# Mutating a minibinder against ThiS

A phenylalanine on a loop near the C-terminus of ThiS, a sulfur carrier protein from Selenomonadaceae, sat at the center of the site addressed by this 84-residue minibinder. All structures were modeled, and every statement about binding is a prediction drawn from those models, with nothing measured.

Target sequence: MTVTVNGEPLTIEKSINLTEFLQVAKAEQPEYVTVELNGEFVDHSGFDKTFVKDGDTVEFLYFMGGGAR

Starting binder: PPLSPEEQKRANRRRLKAILAQLKRLFAVLEANIENLSDADIDRAFAEFLARVKALSPEDYDFLASVVAIQTRHTKDLLRRLRQ

That phenylalanine, target F63, was surrounded by binder L20, L23, K24 and F27 from helix 1 and V67 and Q71 from helix 3. Each mutant was made from the working design, the best binder so far, and compared with it.

## 1. H74W

With H74W introduced, predicted affinity fell. Binder H74, on helix 3, had rested against target Y32 and M64, and the mutant could not be placed reliably. The larger indole may have fitted poorly there.

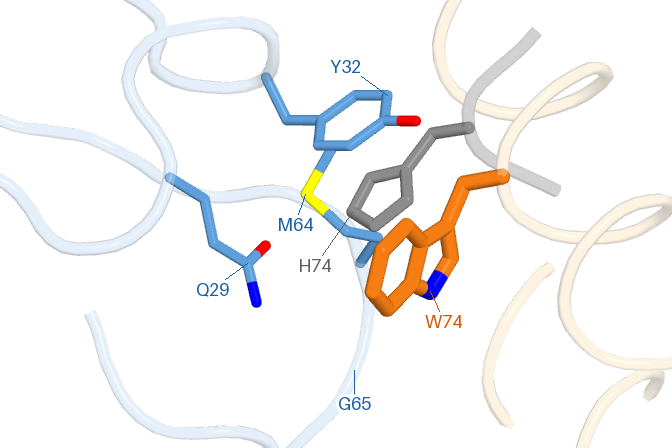
H74W near target Q29, Y32, M64 and G65, with the old side chain gray, the new one orange and target residues blue. These views use one predicted model apiece and draw its polar contacts as dashes; the text counts only contacts that most of the models share.

## 2. L16Y/E31Q/A45S

The prediction for L16Y/E31Q/A45S was weaker binding. On binder helix 1, L16 had touched target F41 and E31 had touched target M64, while A45 on helix 2 had no steady partner. The mutant's pose was uncertain, and no single mutation could be blamed.

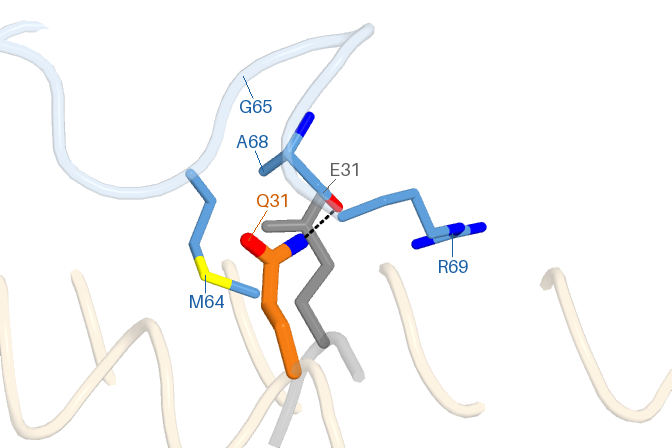
E31Q with target M64, G65, A68 and R69.

## 3. L20H

In this binder, L20H sharply reduced predicted binding. Binder L20 had nestled among target F41, L61 and F63. No dependable complex emerged, but a polar imidazole probably suited this hydrophobic patch poorly.

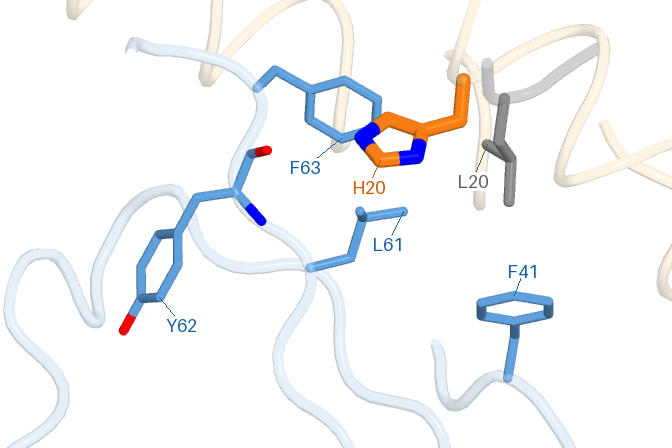
L20H laid onto the working design's pose, with target F41, L61, Y62 and F63.

## 4. R13E/Q71V

With R13E/Q71V in place, computed affinity fell steeply. Binder R13 had formed a salt bridge with target E36 and touched G39, while binder Q71 had hydrogen-bonded to the backbone of target Y32 and leaned on F63. The new arrangement was unresolved; charge repulsion, loss of the amide, or both could have been responsible.

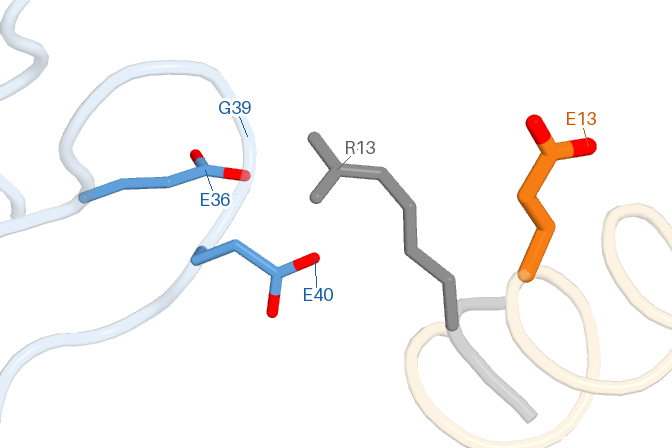
R13E laid onto the working design's pose, with target E36, G39 and E40.

## 5. L16W

L16W was predicted to weaken binding. The leucine had lain against target F41, and the tryptophan mutant found no convincing position. Together with the tyrosine in mutant 2, this suggested limited room for an aromatic ring, though only tryptophan was tested alone.

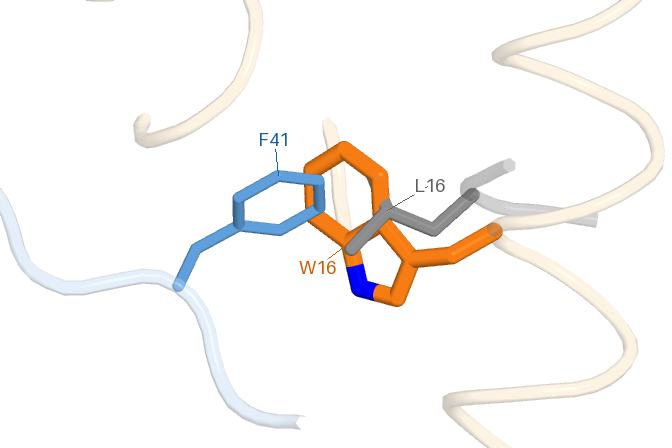
L16W beside target F41.

## 6. D77E/R81S

D77E/R81S left modeled binding about the same and was not kept. On binder helix 3, the longer E77 preserved the aspartate's hydrogen bond to target Y32, so either carboxylate appeared to serve. Position 81 had no steady target contact before or after.

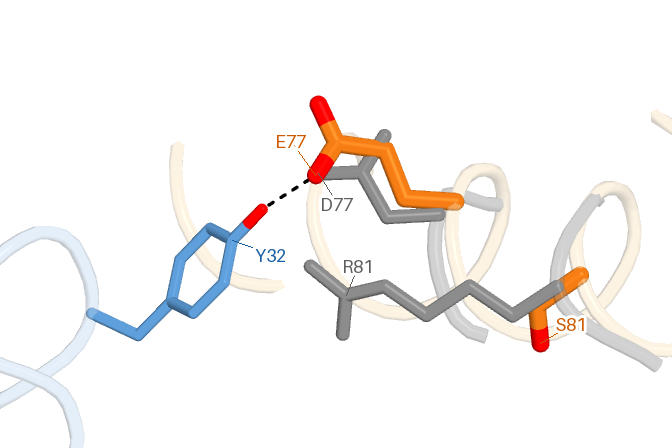
D77E and R81S with target Y32.

## 7. Q22K/R52K/H74Q

With Q22K/R52K/H74Q introduced, predicted affinity held roughly steady. Binder Q74 kept the packing against target Y32 and M64 and added a hydrogen bond to Q29, and binder R13 gained a salt bridge to target E40. Positions 22 and 52 stayed out of contact. The added bonds brought no evident net benefit, so the starting binder remained the working design.

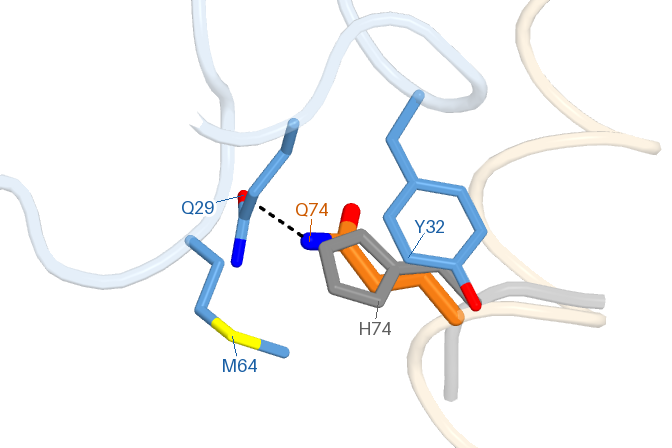
H74Q with target Q29, Y32 and M64.

## 8. E31Q/V53T/H74Q

The prediction for E31Q/V53T/H74Q was stronger binding, and this became the working design. Binder Q74 again bonded to target Q29 while resting on Y32 and M64, and binder R13 again reached target E40. Binder Q31 only grazed target M64 and G65, whereas the glutamate had packed against M64. Position 53, on helix 2, had no steady partner.

Mutant 7 had gained the same bonds without improving, so the difference presumably lay in the accompanying mutations of one mutant or the other.

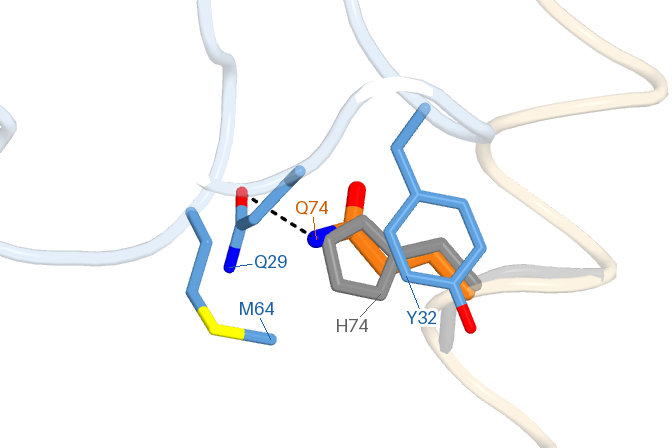
H74Q in this mutant, with target Q29, Y32 and M64.

## 9. Q71I

Q71I greatly reduced predicted binding. The glutamine had bonded to the backbone of target Y32 and touched F63, and the mutant gave no trustworthy pose. An isoleucine side chain cannot hydrogen-bond, which probably contributed, as it may have with valine in mutant 4.

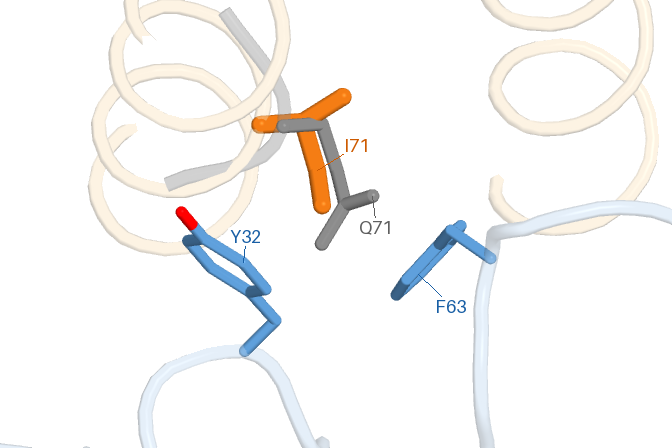
Q71I with target Y32 and F63.

## 10. L64I

With L64I introduced, computed affinity rose, and the mutation was carried forward. Neither side chain at this helix 3 position steadily touched the target, and binder R13 lost its salt bridge to target E40. The contacts did not explain the gain.

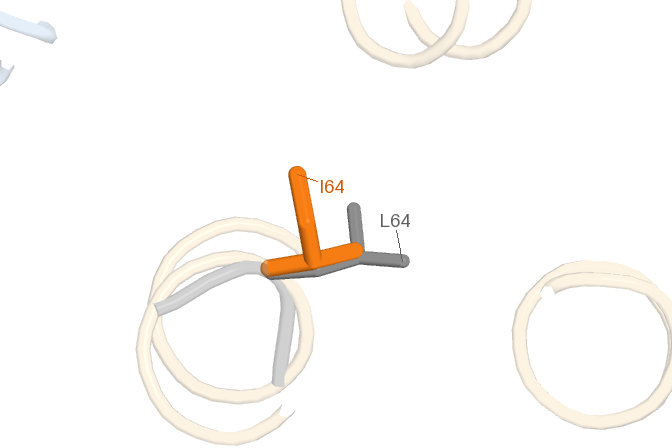
L64I, with no target residue close enough to draw.

## 11. L23K

L23K was predicted to make binding far weaker. Binder L23 had helped enclose target F63, and the mutant could not be positioned with confidence. A charged amine beside that nonpolar ring was probably costly to bury.

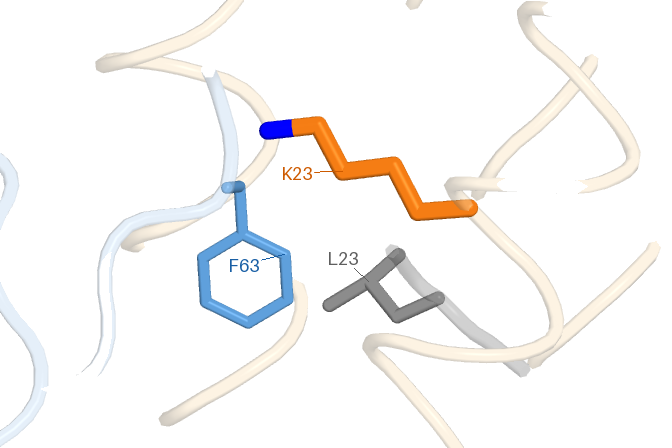
L23K laid onto the working design's pose, with target F63.

## 12. L20H

In the updated binder, L20H again cut predicted binding severely. The leucine's packing against target F41, L61 and F63 gave way to an uncertain pose. The same result in two backgrounds supported a need for a nonpolar side chain here.

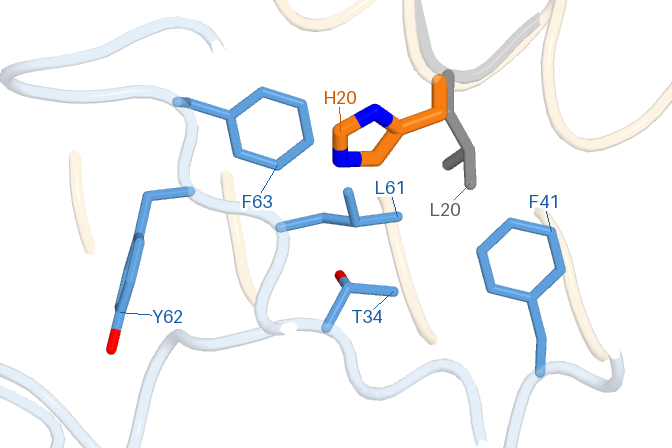
L20H with target T34, F41, L61, Y62 and F63.

## 13. N12R/R81A

With N12R/R81A in place, modeled affinity rose, and both mutations joined the working design. Neither position, on helices 1 and 3 respectively, had a steady target contact before or after. Target M64 gained packing from binder Q31 and lost it from binder Q74. That exchange neither clearly explained the gain nor showed which mutation mattered.

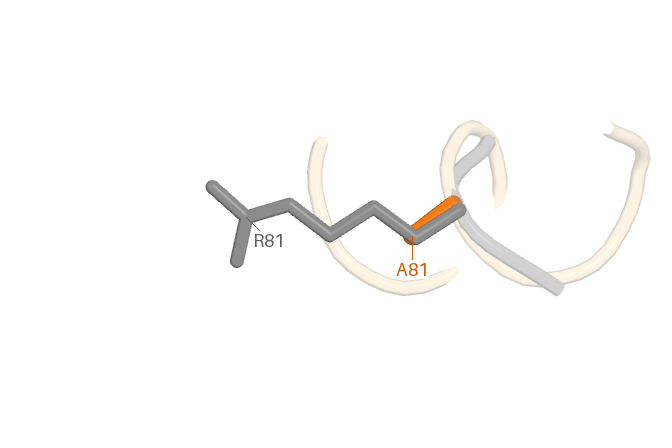
R81A, with no target residue close enough to draw.

## 14. Q71R

The prediction for Q71R was much weaker binding. Arginine kept both the hydrogen bond to the target Y32 backbone and the contact with F63. However, binder K24 lost a hydrogen bond to the backbone of target Y62, and binder Q74 lost its bond to target Q29. The longer, charged side chain may have held its own contacts at the expense of the surrounding fit.

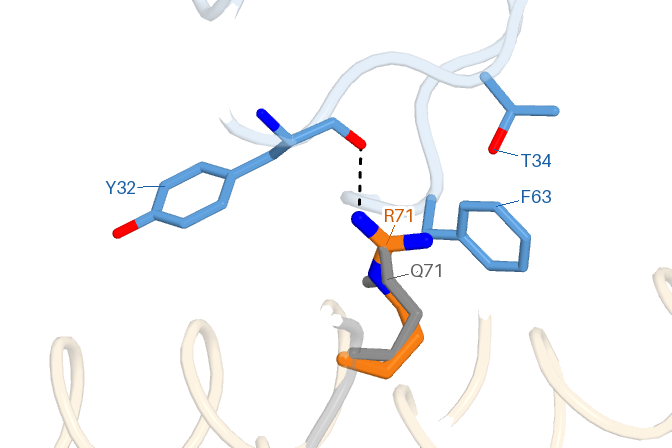
Q71R with target Y32, T34 and F63.

## 15. L23P/I70V/D77F

L23P/I70V/D77F strongly reduced computed binding. Binder L23 had touched target F63, binder I70 had touched target Y32 and H44, and binder D77 had hydrogen-bonded to target Y32. Proline can disrupt a helix, valine has less reach, and phenylalanine lacks the carboxylate. These possible costs could not be separated, and the mutant's placement was unreliable.

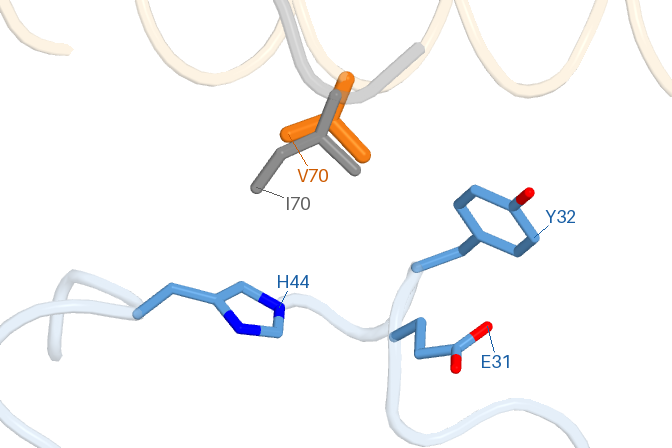
I70V with target E31, Y32 and H44.

## 16. K9Y/F63W/R73W

With K9Y/F63W/R73W introduced, predicted affinity dropped sharply. Binder K9 had formed a salt bridge with target E40, the binder's own F63 had rested on target F41 and D43, and binder R73 had bonded to the backbone of target E31. No credible pose remained to distinguish lost polar contacts from crowding by the new rings.

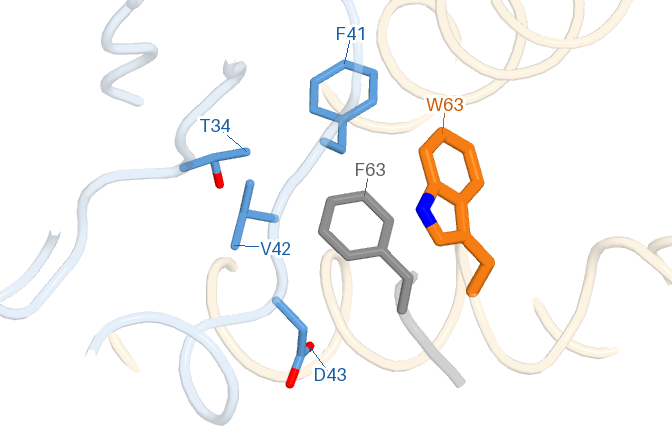
Binder F63W laid onto the working design's pose, with target T34, F41, V42 and D43.

## 17. Q71I

Q71I, on the current working design, was again predicted to make binding far weaker. This time the contacts could be read: isoleucine still touched target F63, but the hydrogen bond to the Y32 backbone was gone. Nonpolar packing alone seemed insufficient at this position.

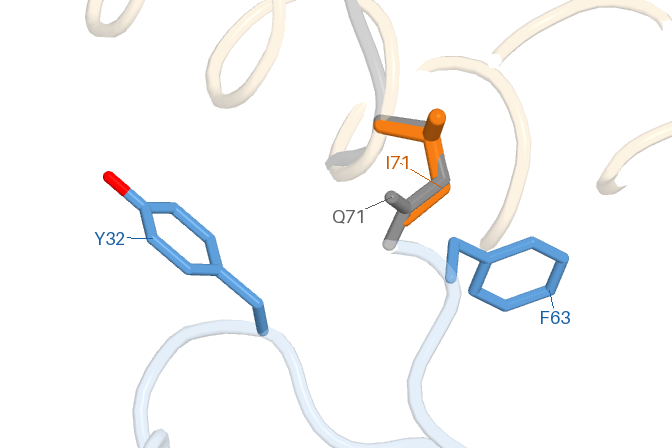
Q71I in this background, with target Y32 and F63.

## 18. T75M

In this binder, T75M boosted predicted binding and was kept. Neither threonine nor methionine at this helix 3 position had a steady target contact, and binder Q31 stopped packing against target M64. The contacts offered no explanation, though a change in the binder's internal packing was possible.

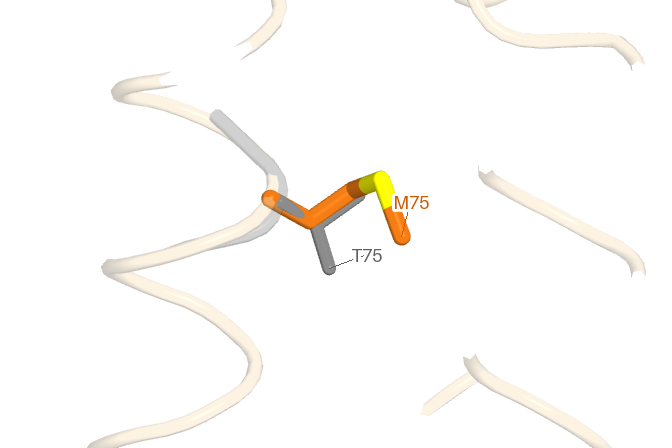
T75M, with no target residue close enough to draw.

## What the predictions favor against ThiS

Mutant 18 was the best design overall. It carried N12R/E31Q/V53T/L64I/H74Q/T75M/R81A, had a confidently modeled interface, and was predicted to bind far better than the starting binder.

Final binder: PPLSPEEQKRARRRRLKAILAQLKRLFAVLQANIENLSDADIDRAFAEFLARTKALSPEDYDFIASVVAIQTRQMKDLLRALRQ

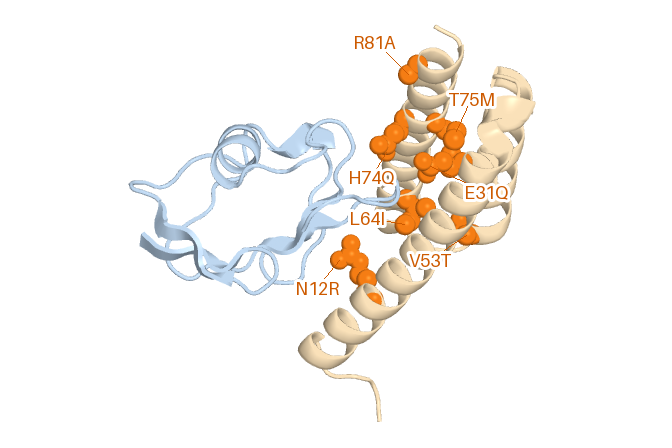
The final complex, with the target pale blue, the binder pale orange and side chains that differ from the start as orange spheres.

The predictions favor a hydrophobic core over target F41, L61, F63 and M64. Leucine is preferred at binder positions 16, 20 and 23, supported by binder F27, F63, V67 and L78, while binder I70 covers target Y32 and H44. At binder position 71, glutamine is favored, apparently because it bonds to the target Y32 backbone without disturbing the surrounding fit.

Around the core, the best model pairs basic binder residues with target acids: K9 with E40, and R13 and K17 with E36. Hydrogen bonds link binder K24, S66, Q74 and D77 to the target's Y62 backbone, D43, Q29 and Y32, respectively, though their separate contributions were not established.

The predictions argue against polar or charged residues at binder positions 20 and 23, tryptophan at 16 or 74, and isoleucine or arginine at 71. They favor keeping the core intact and varying positions outside direct contact, such as 64 and 75, where modest substitutions improved computed binding.